# Designing a minibinder for an Actinomycetes protein-tyrosine-phosphatase

Target sequence: MIHVTFVCTGNICRSPMAERIFAEHVRREGLGDRVRVTSAGTHGYHVGDGADPRTDKVLEAAGYPTGHRAAQVGDDHLSADLVVPLDTGHDRILARLGVPAERRRLLRSFDPRADGDSVPDPYYGDVTDFELVRDQIEAAVPGLLDWVREN

Starting binder: GERFRRILRRFIDGYEDNRDRMDPRRREQAEQLVEFIRSGDKTPEEVLRFIQENDPEEFEKVKQSERYRGYGLGNDPELQVKAYFKHLLPQ

In silico complex, binder last:
């Protein structure tokens, strides 16, 4: 089973959204028996908490499941076949934690039309910032699906 | 106590790991708070007072936020400080 994990800082905004969106597309494509999707935060401030209510709102509005519980990145996540940081800061921390470059790919690198490397932190914004994050994640889904089909 | 010292250490570690990606205003506020915490052994009440005196607008946002109102912060200084720390750091 291929393990893909998404990593941001707190695991309440960006990486739970990426997990839920990608897991749903994995299911829709009939890949659920072959691909395991998780997410975690580089830091454990929110361990055990639910996702940000705005994360849940934009997921629900697009028909994606909710119910995420925040986790801090650990050995299970660090050993994933693909570790997907949401921004360059997350990528730097994962490198420091020992994840080799060949297993780390920025989320937006899977979107050939992306105009930048990073998904911005929406926490200090409003619902429209969370909608932008959802759109950026959705734009990366075809590339992520191609990756799991080829590996 | 020992639990609160762990909360303070987690905040400092989070700041040090993320300072380059913080909004400049929030980075400066976090830096002042880290300096205050490092200046001696602090109680939850002392840290909360520092927050209220130096960052009242952001602290009010924490108290009004949908995320933290539902968790019942009450009048517990330790929970209020912890919620503020979570709010101040990048997510």
């Amino acid at each position: 089973m291929i393990h893909v994990t998404f990593v941001c800082t707190g695991n309440i905004c960006r990486s739970p959204m990426a997990e839920r969106i990608f897991a749903e597309h994995v299911r829709r494509e009939g890949l659920g028996d072959r691909v395991r999707v998780t997410s975690a935060g580089t830091h454990g401030y929110h361990v055990g908490d639910g996702a940000d209510p705005r994360t849940d709102k934009v997921l629900e509005a697009a028909g994606y499941p909710t119910g995420h519980r925040a986790a801090q990145v650990g050995d299970d996540h660090l050993s994933a076949d693909l570790v997907v940081p949401l921004d360059t800061g997350h990528d730097r921390i994962l490198a420091r934690l020992g994840v080799p470059a060949e297993r780390r790919r920025l989320l937006r690198s899977f979107d050939p039309r992306a105009d930048g490397d990073s998904v911005p932190d929406p926490y200090y914004g409003d619902v429209t910032d969370f909608e932008l994050v959802r759109d950026q994640i959705e734009a990366a889904v075809p590339g992520l699906l191609d990756w799991v089909r080829e590996n | 106590g020992e639990r609160f010292r762990r909360i303070l250490r987690r905040f400092i570690d989070g700041y040090e790991d993320n300072r380059d990606r913080m909004d400049p205003r929030r980075r400066e506020q976090a830096e002042q708070l880290v300096e205050f915490i490092r200046s001696g052994d602090k109680t939850p009440e002392e840290v909360l007072r520092f927050i209220q005196e130096n960052d009242p607008e952001e602290f009010e946002k924490v108290k009004q936020s949908e995320r933290y109102r539902g968790y019942g912060l009450g009048n517990d200084p330790e929970l209020q400080v912890k919620a503020y720390f979570k709010h101040l750091l990048p997510q």

All structures and outcomes here are computed predictions, so experiments could tell a different story.

## H87F

Problem: Binder H87, in helix 5, hydrogen-bonds to target Y123 and rests against Y123 and Y124. Will the target be bound less tightly after H87F?

Solution: Yes, far less tightly, the prediction says. No reliable complex emerges, perhaps because phenylalanine's ring cannot supply histidine's hydrogen bond.

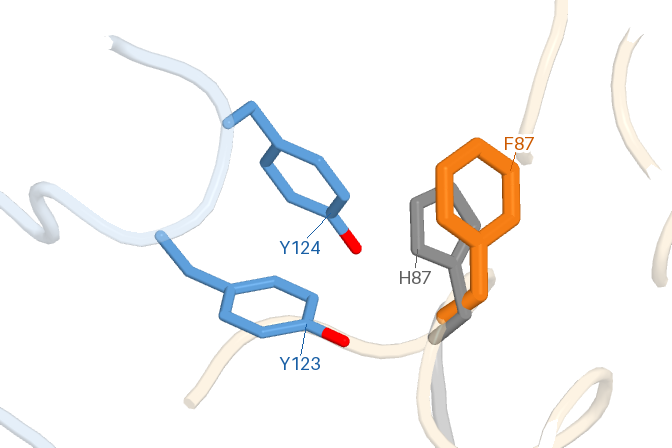
H87F beside target Y123 and Y124, with old side chains gray, new ones orange and target residues blue. Throughout, dashed lines are the polar contacts of just the one model drawn; the description keeps to bonds found in a majority of the models.

## E66A+P90E

Problem: In the binder's loops, E66 lies against target P53, while P90 grazes T9, Y45, D121 and Y124. How would you characterise the impact of E66A+P90E on the bound state?

Solution: It is predicted to be greatly destabilised, with no dependable placement. Lost packing, a looser backbone or a negative charge near target D121 could each contribute.

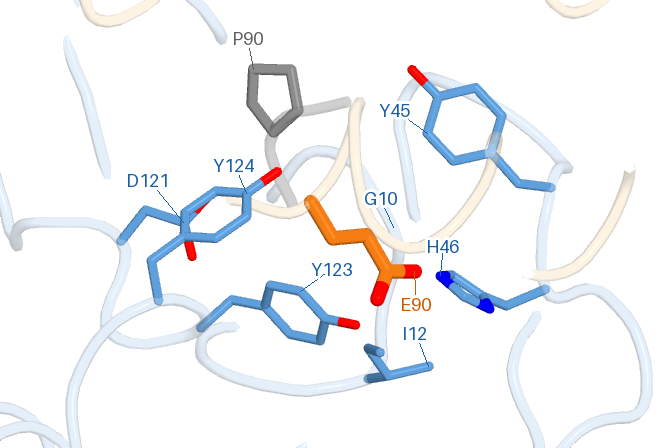
P90E, overlaid on the earlier pose, near target Y45, D121 and Y124.

## R10L+L89M

Problem: Binder R10 (helix 1) and L89 (loop) both contact target Y45, and L89's backbone hydrogen-bonds to Y124. Is R10L+L89M an upgrade?

Solution: Yes, a predicted upgrade, and both replacements are kept. M89 preserves leucine's contacts, while L10 only brushes target G44 and Y45. Binder R67 lets go of target I12 and H46, and binder K86 loses its hydrogen bond to Y45's backbone, so the contacts do not explain the gain.

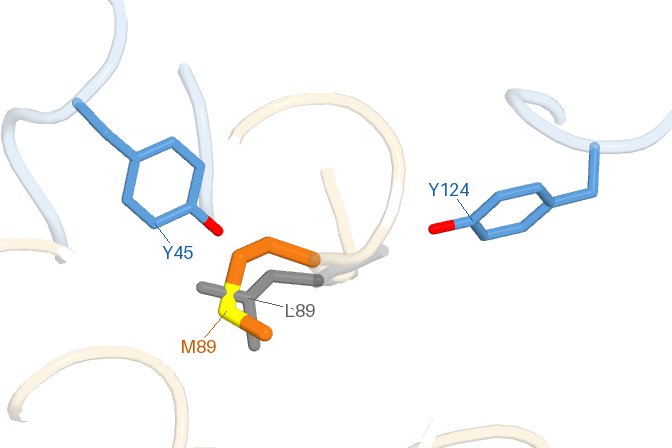
L89M beside target Y45 and Y124.

## Y71N+F85I

Problem: Neither binder Y71 (loop) nor F85 (helix 5) touches the target consistently. Predict the consequence of Y71N+F85I for target engagement.

Solution: Probably stronger engagement, and this variant becomes the best design so far. Neither new residue makes steady contact either, so one or both may act through the binder's own fold.

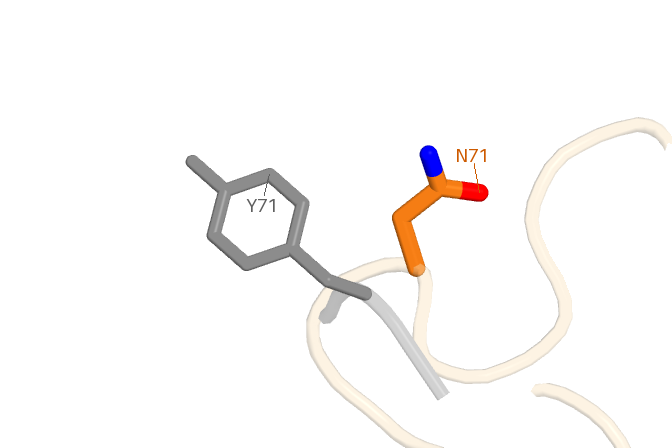
Y71N, with the old binder overlaid on the new pose and no target residue close enough to draw.

## Q91H

Problem: The binder's terminal Q91 hydrogen-bonds through its backbone to target T9, G10 and D121. It also hydrogen-bonds to H46 and nestles against I12 and Y123. Tell me whether Q91H affects how the binder binds the target.

Solution: It seems to: predicted binding weakens, so Q91 stays. Histidine keeps those contacts and adds packing against target H46. Its rigid ring may simply fit less comfortably than flexible glutamine.

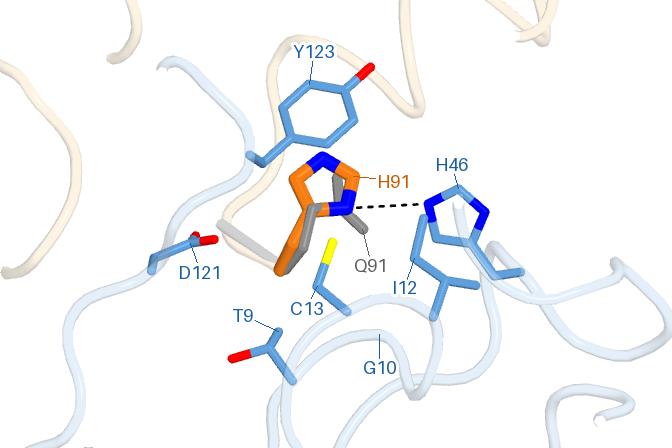
Q91H among target T9, G10, I12, H46, D121 and Y123.

## S65R

Problem: Binder S65 sits in a loop without lasting target contact. Does S65R compromise recognition of the target?

Solution: Yes, predicted recognition suffers. R65 approaches the similarly charged target R54. Binder R69 replaces E66 against target P53, and binder R67 loses its hydrogen bonds to the backbone of target G50 and A51, suggesting a displaced loop.

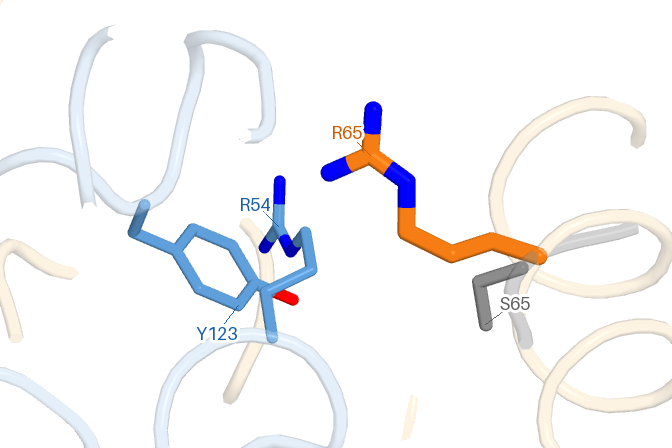
S65R near target R54 and Y123.

## R21Q+H87Y

Problem: Binder loop residue R21 hydrogen-bonds to target T9, forms a salt bridge with D87 and touches G89, despite the positive R14 nearby. Binder H87 engages target Y123 and Y124. Will the target be bound less tightly after R21Q+H87Y?

Solution: Yes, the modelled hold is much weaker. Neutral Q21 gives up the salt bridge and hydrogen bond, and Y87 retains target Y124 but loses Y123. Either loss could matter.

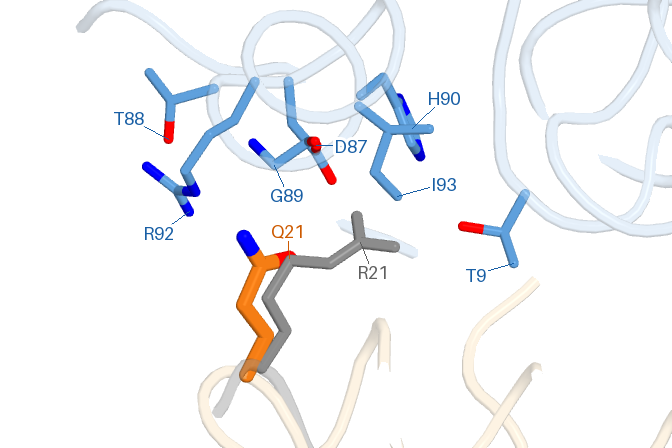
R21Q near target T9, D87, G89 and R92.

## E66L+K86A

Problem: Binder E66 touches target P53. Binder K86, in helix 5, lies along target Y45 and H46 and pairs with the acidic D49. How would you characterise the impact of E66L+K86A on the bound state?

Solution: It is computed to be less stable. L66 leaves the target, A86 keeps only target Y45, and binder R67 releases target G50 and A51. New packing elsewhere apparently cannot compensate, though neither replacement can be singled out.

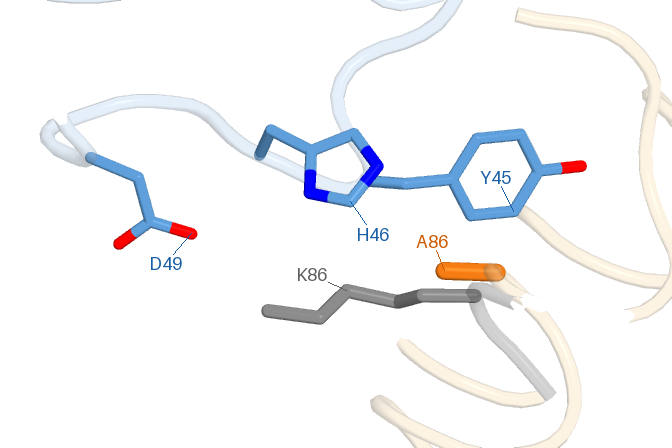
K86A beside target Y45, H46 and D49.

## E66D+P90M

Problem: Binder E66 meets target P53, and binder P90's backbone now hydrogen-bonds to target Y45. Is E66D+P90M an upgrade?

Solution: No, a large predicted downgrade. The shorter D66 scarcely reaches P53, M90 loses the Y45 bond, and binder R21 loses its bond to target T9. Glutamate's reach, proline's rigidity or both may matter.

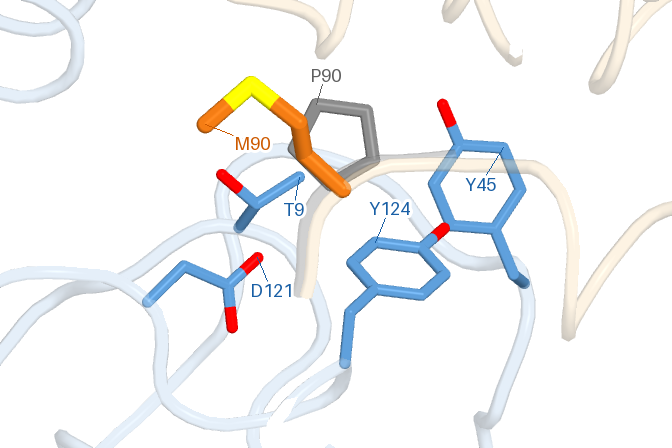
P90M near target T9, Y45, D121 and Y124.

## R67M+L88W

Problem: Binder loop residue R67 hydrogen-bonds to the backbone of target G50 and A51. In helix 5, binder L88's backbone bonds to target Y124. Predict the consequence of R67M+L88W for target engagement.

Solution: Probably far weaker engagement, with no trustworthy bound arrangement. Methionine lacks arginine's hydrogen-bond donors, and bulky tryptophan might disturb the helix end.

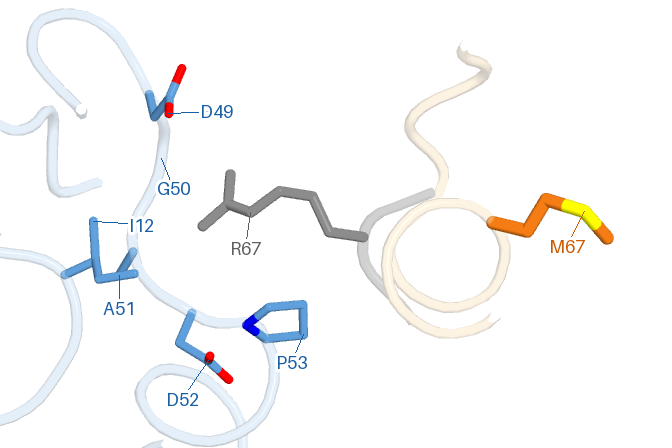
R67M, overlaid on the earlier pose, near target D49, G50 and A51.

## E66F

Problem: Binder E66 offers a charged side chain to the surface around target P53. Tell me whether E66F affects how the binder binds the target.

Solution: It seems to: predicted binding weakens sharply. F66 still touches P53, so packing alone appears insufficient. With target R54 and K57 nearby, an acidic side chain plausibly suits this patch better.

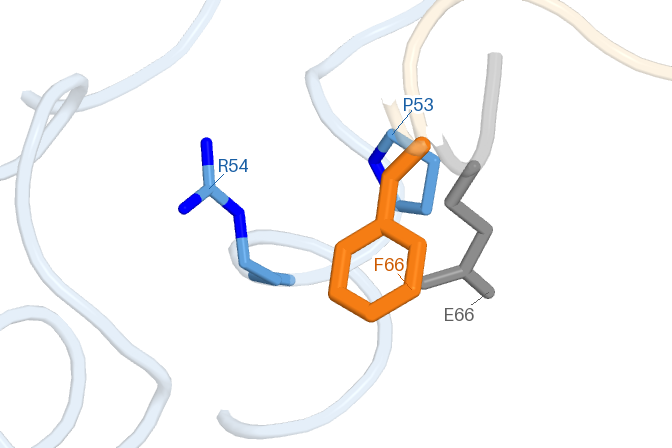
E66F beside target P53 and R54.

## N18V

Problem: Binder N18, in helix 1, skims target T9, H43, Y45 and I93. Does N18V compromise recognition of the target?

Solution: No, predicted recognition is essentially unaffected, and N18 stays. Valine only grazes target H43, suggesting that the amide is dispensable.

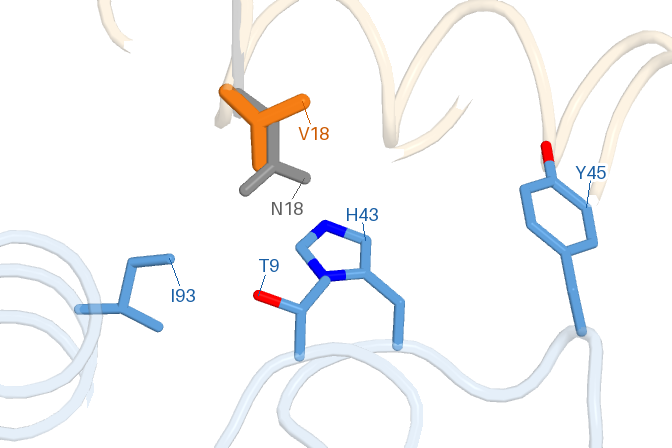
N18V near target T9, H43, Y45 and I93.

## N18S

Problem: Binder N18 has only those same glancing contacts. Will the target be bound less tightly after N18S?

Solution: Yes, less tightly in the prediction. Like valine, serine only brushes target H43, so contacts do not explain the difference. Serine may be too small to fill the space.

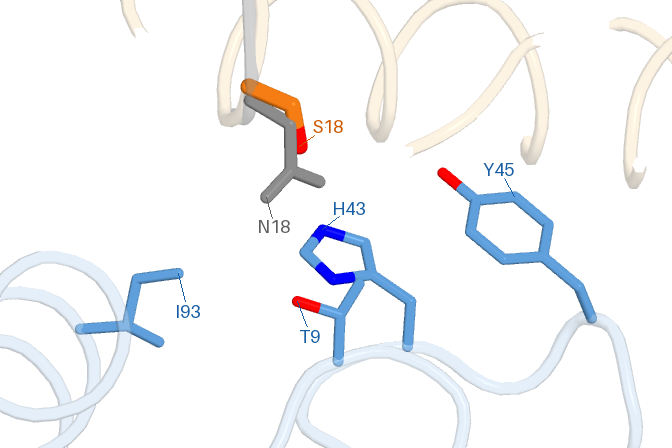
N18S near target T9, H43, Y45 and I93.

## M89L

Problem: Binder loop residue M89 leans on target Y45, with its backbone bonded to Y124. How would you characterise the impact of M89L on the bound state?

Solution: The modelled bound state is stabilised, and leucine is carried forward. Contacts are unchanged, but the branched, less flexible side chain may settle better against Y45. This suggests that R10L drove the earlier paired gain, although it is never tested alone.

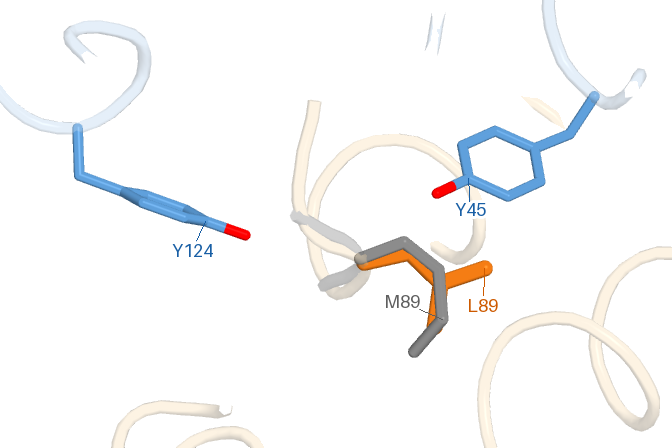
M89L beside target Y45 and Y124.

## S65R with L89

Problem: The best design so far has L89, and its S65 still makes no steady target contact. Is S65R an upgrade here?

Solution: No, a predicted downgrade. R65 now touches and hydrogen-bonds to target Y123, yet binder E66 and R67 again lose target P53, G50 and A51. Loop disruption explains both results better than charge repulsion alone.

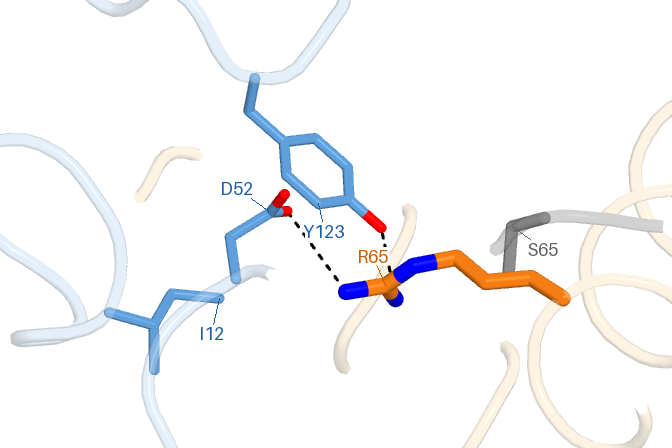
S65R near target I12, D52 and Y123.

## Y68E+Q91H

Problem: Binder loop residue Y68 has no regular target contact, whereas Q91 engages target T9, G10, I12, H46, D121 and Y123. Predict the consequence of Y68E+Q91H for target engagement.

Solution: Probably much weaker engagement. E68 stays clear of the target, H91 loses the backbone bond to T9, and binder E66 and R67 lose their partners. Q91H alone was milder on an earlier design, so Y68 may help brace the loop.

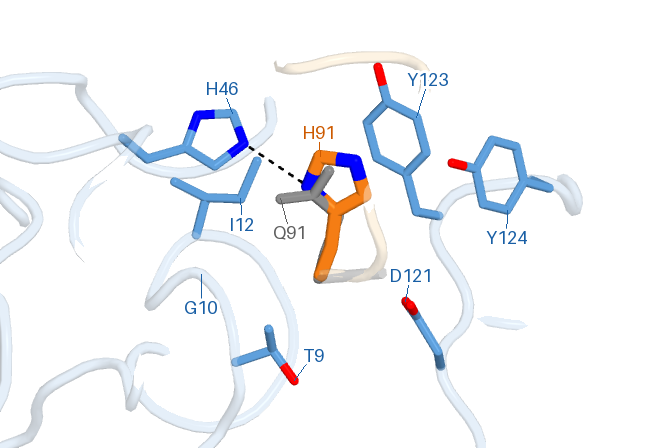
Q91H among target T9, G10, I12, H46, D121 and Y123.

## K61E+S65R

Problem: Binder K61 (helix 4) and S65 both lack steady target contacts. Tell me whether K61E+S65R affects how the binder binds the target.

Solution: It seems to: predicted binding weakens greatly. R65 approaches target R54, and binder E66 and R67 detach again. The drop exceeds that of S65R alone, implicating K61E as well, though E61 makes no contact that explains it.

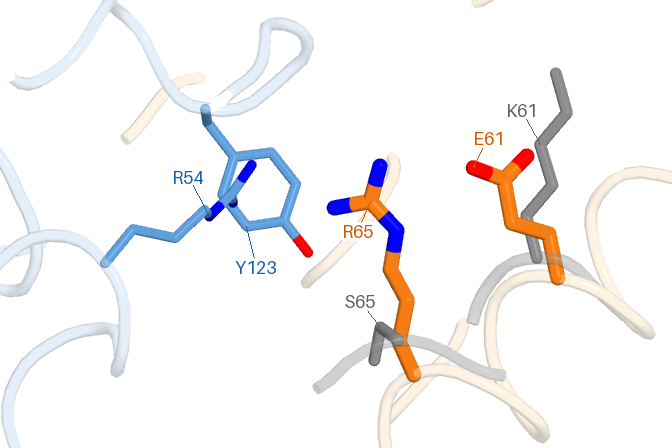
K61E+S65R with target R54 and Y123.

## K82R

Problem: Binder K82, in helix 5, just grazes target Y45. Does K82R compromise recognition of the target?

Solution: No, predicted recognition is about the same, and K82 is retained. R82 keeps the charge but has no steady target contact, consistent with a peripheral position.

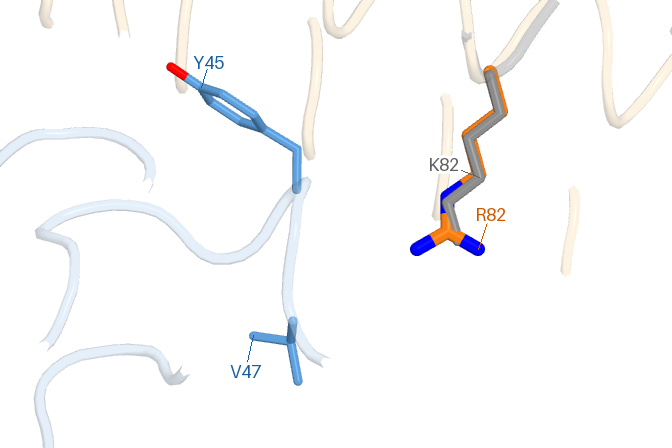
K82R near target Y45 and V47.

## What this target wants from a binder

The best design overall carries R10L+Y71N+F85I. It is predicted to bind far better than the start, with a confidently modelled interface.

Final binder: GERFRRILRLFIDGYEDNRDRMDPRRREQAEQLVEFIRSGDKTPEEVLRFIQENDPEEFEKVKQSERYRGNGLGNDPELQVKAYIKHLLPQ

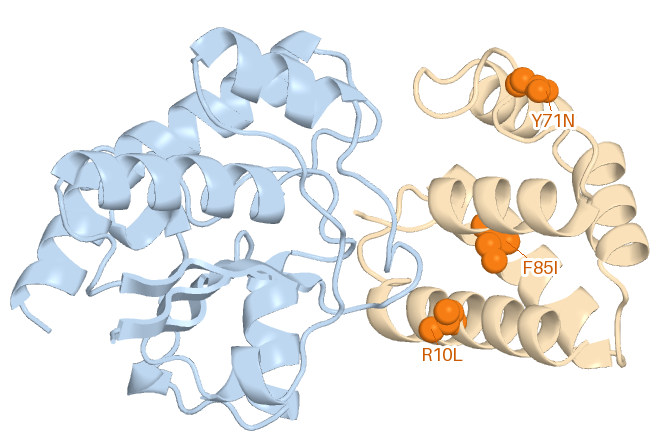
The final complex, with the target pale blue, the binder pale orange and side chains that differ from the start as orange spheres.

The predictions favor preserving the binder's tail, which carries much of the interface. They prefer hydrogen-bonding histidine at 87 for target Y123, leucine at 89 against Y45, and flexible, polar glutamine at 91 between I12, H46 and Y123. Binder K86 pairs with target D49, while the backbone of L88 and P90 bonds to Y124 and Y45, though these residues are changed only in pairs.

They also favor a long acidic side chain at binder 66, which in the final model touches target P53 and forms a salt bridge with K57, next to R67 for the backbone of G50 and A51. Binder R21 pairs with target D87. Binder D17 (with target H43 and R96) and R26 (with Y124) complete the interface but are untested.

The modelled results argue against phenylalanine at binder 66 or 87, histidine at 91, serine at 18 and arginine at 65. They favor keeping the existing polar network intact, with gains coming from residues at its edges and from a well-fitting leucine at 89.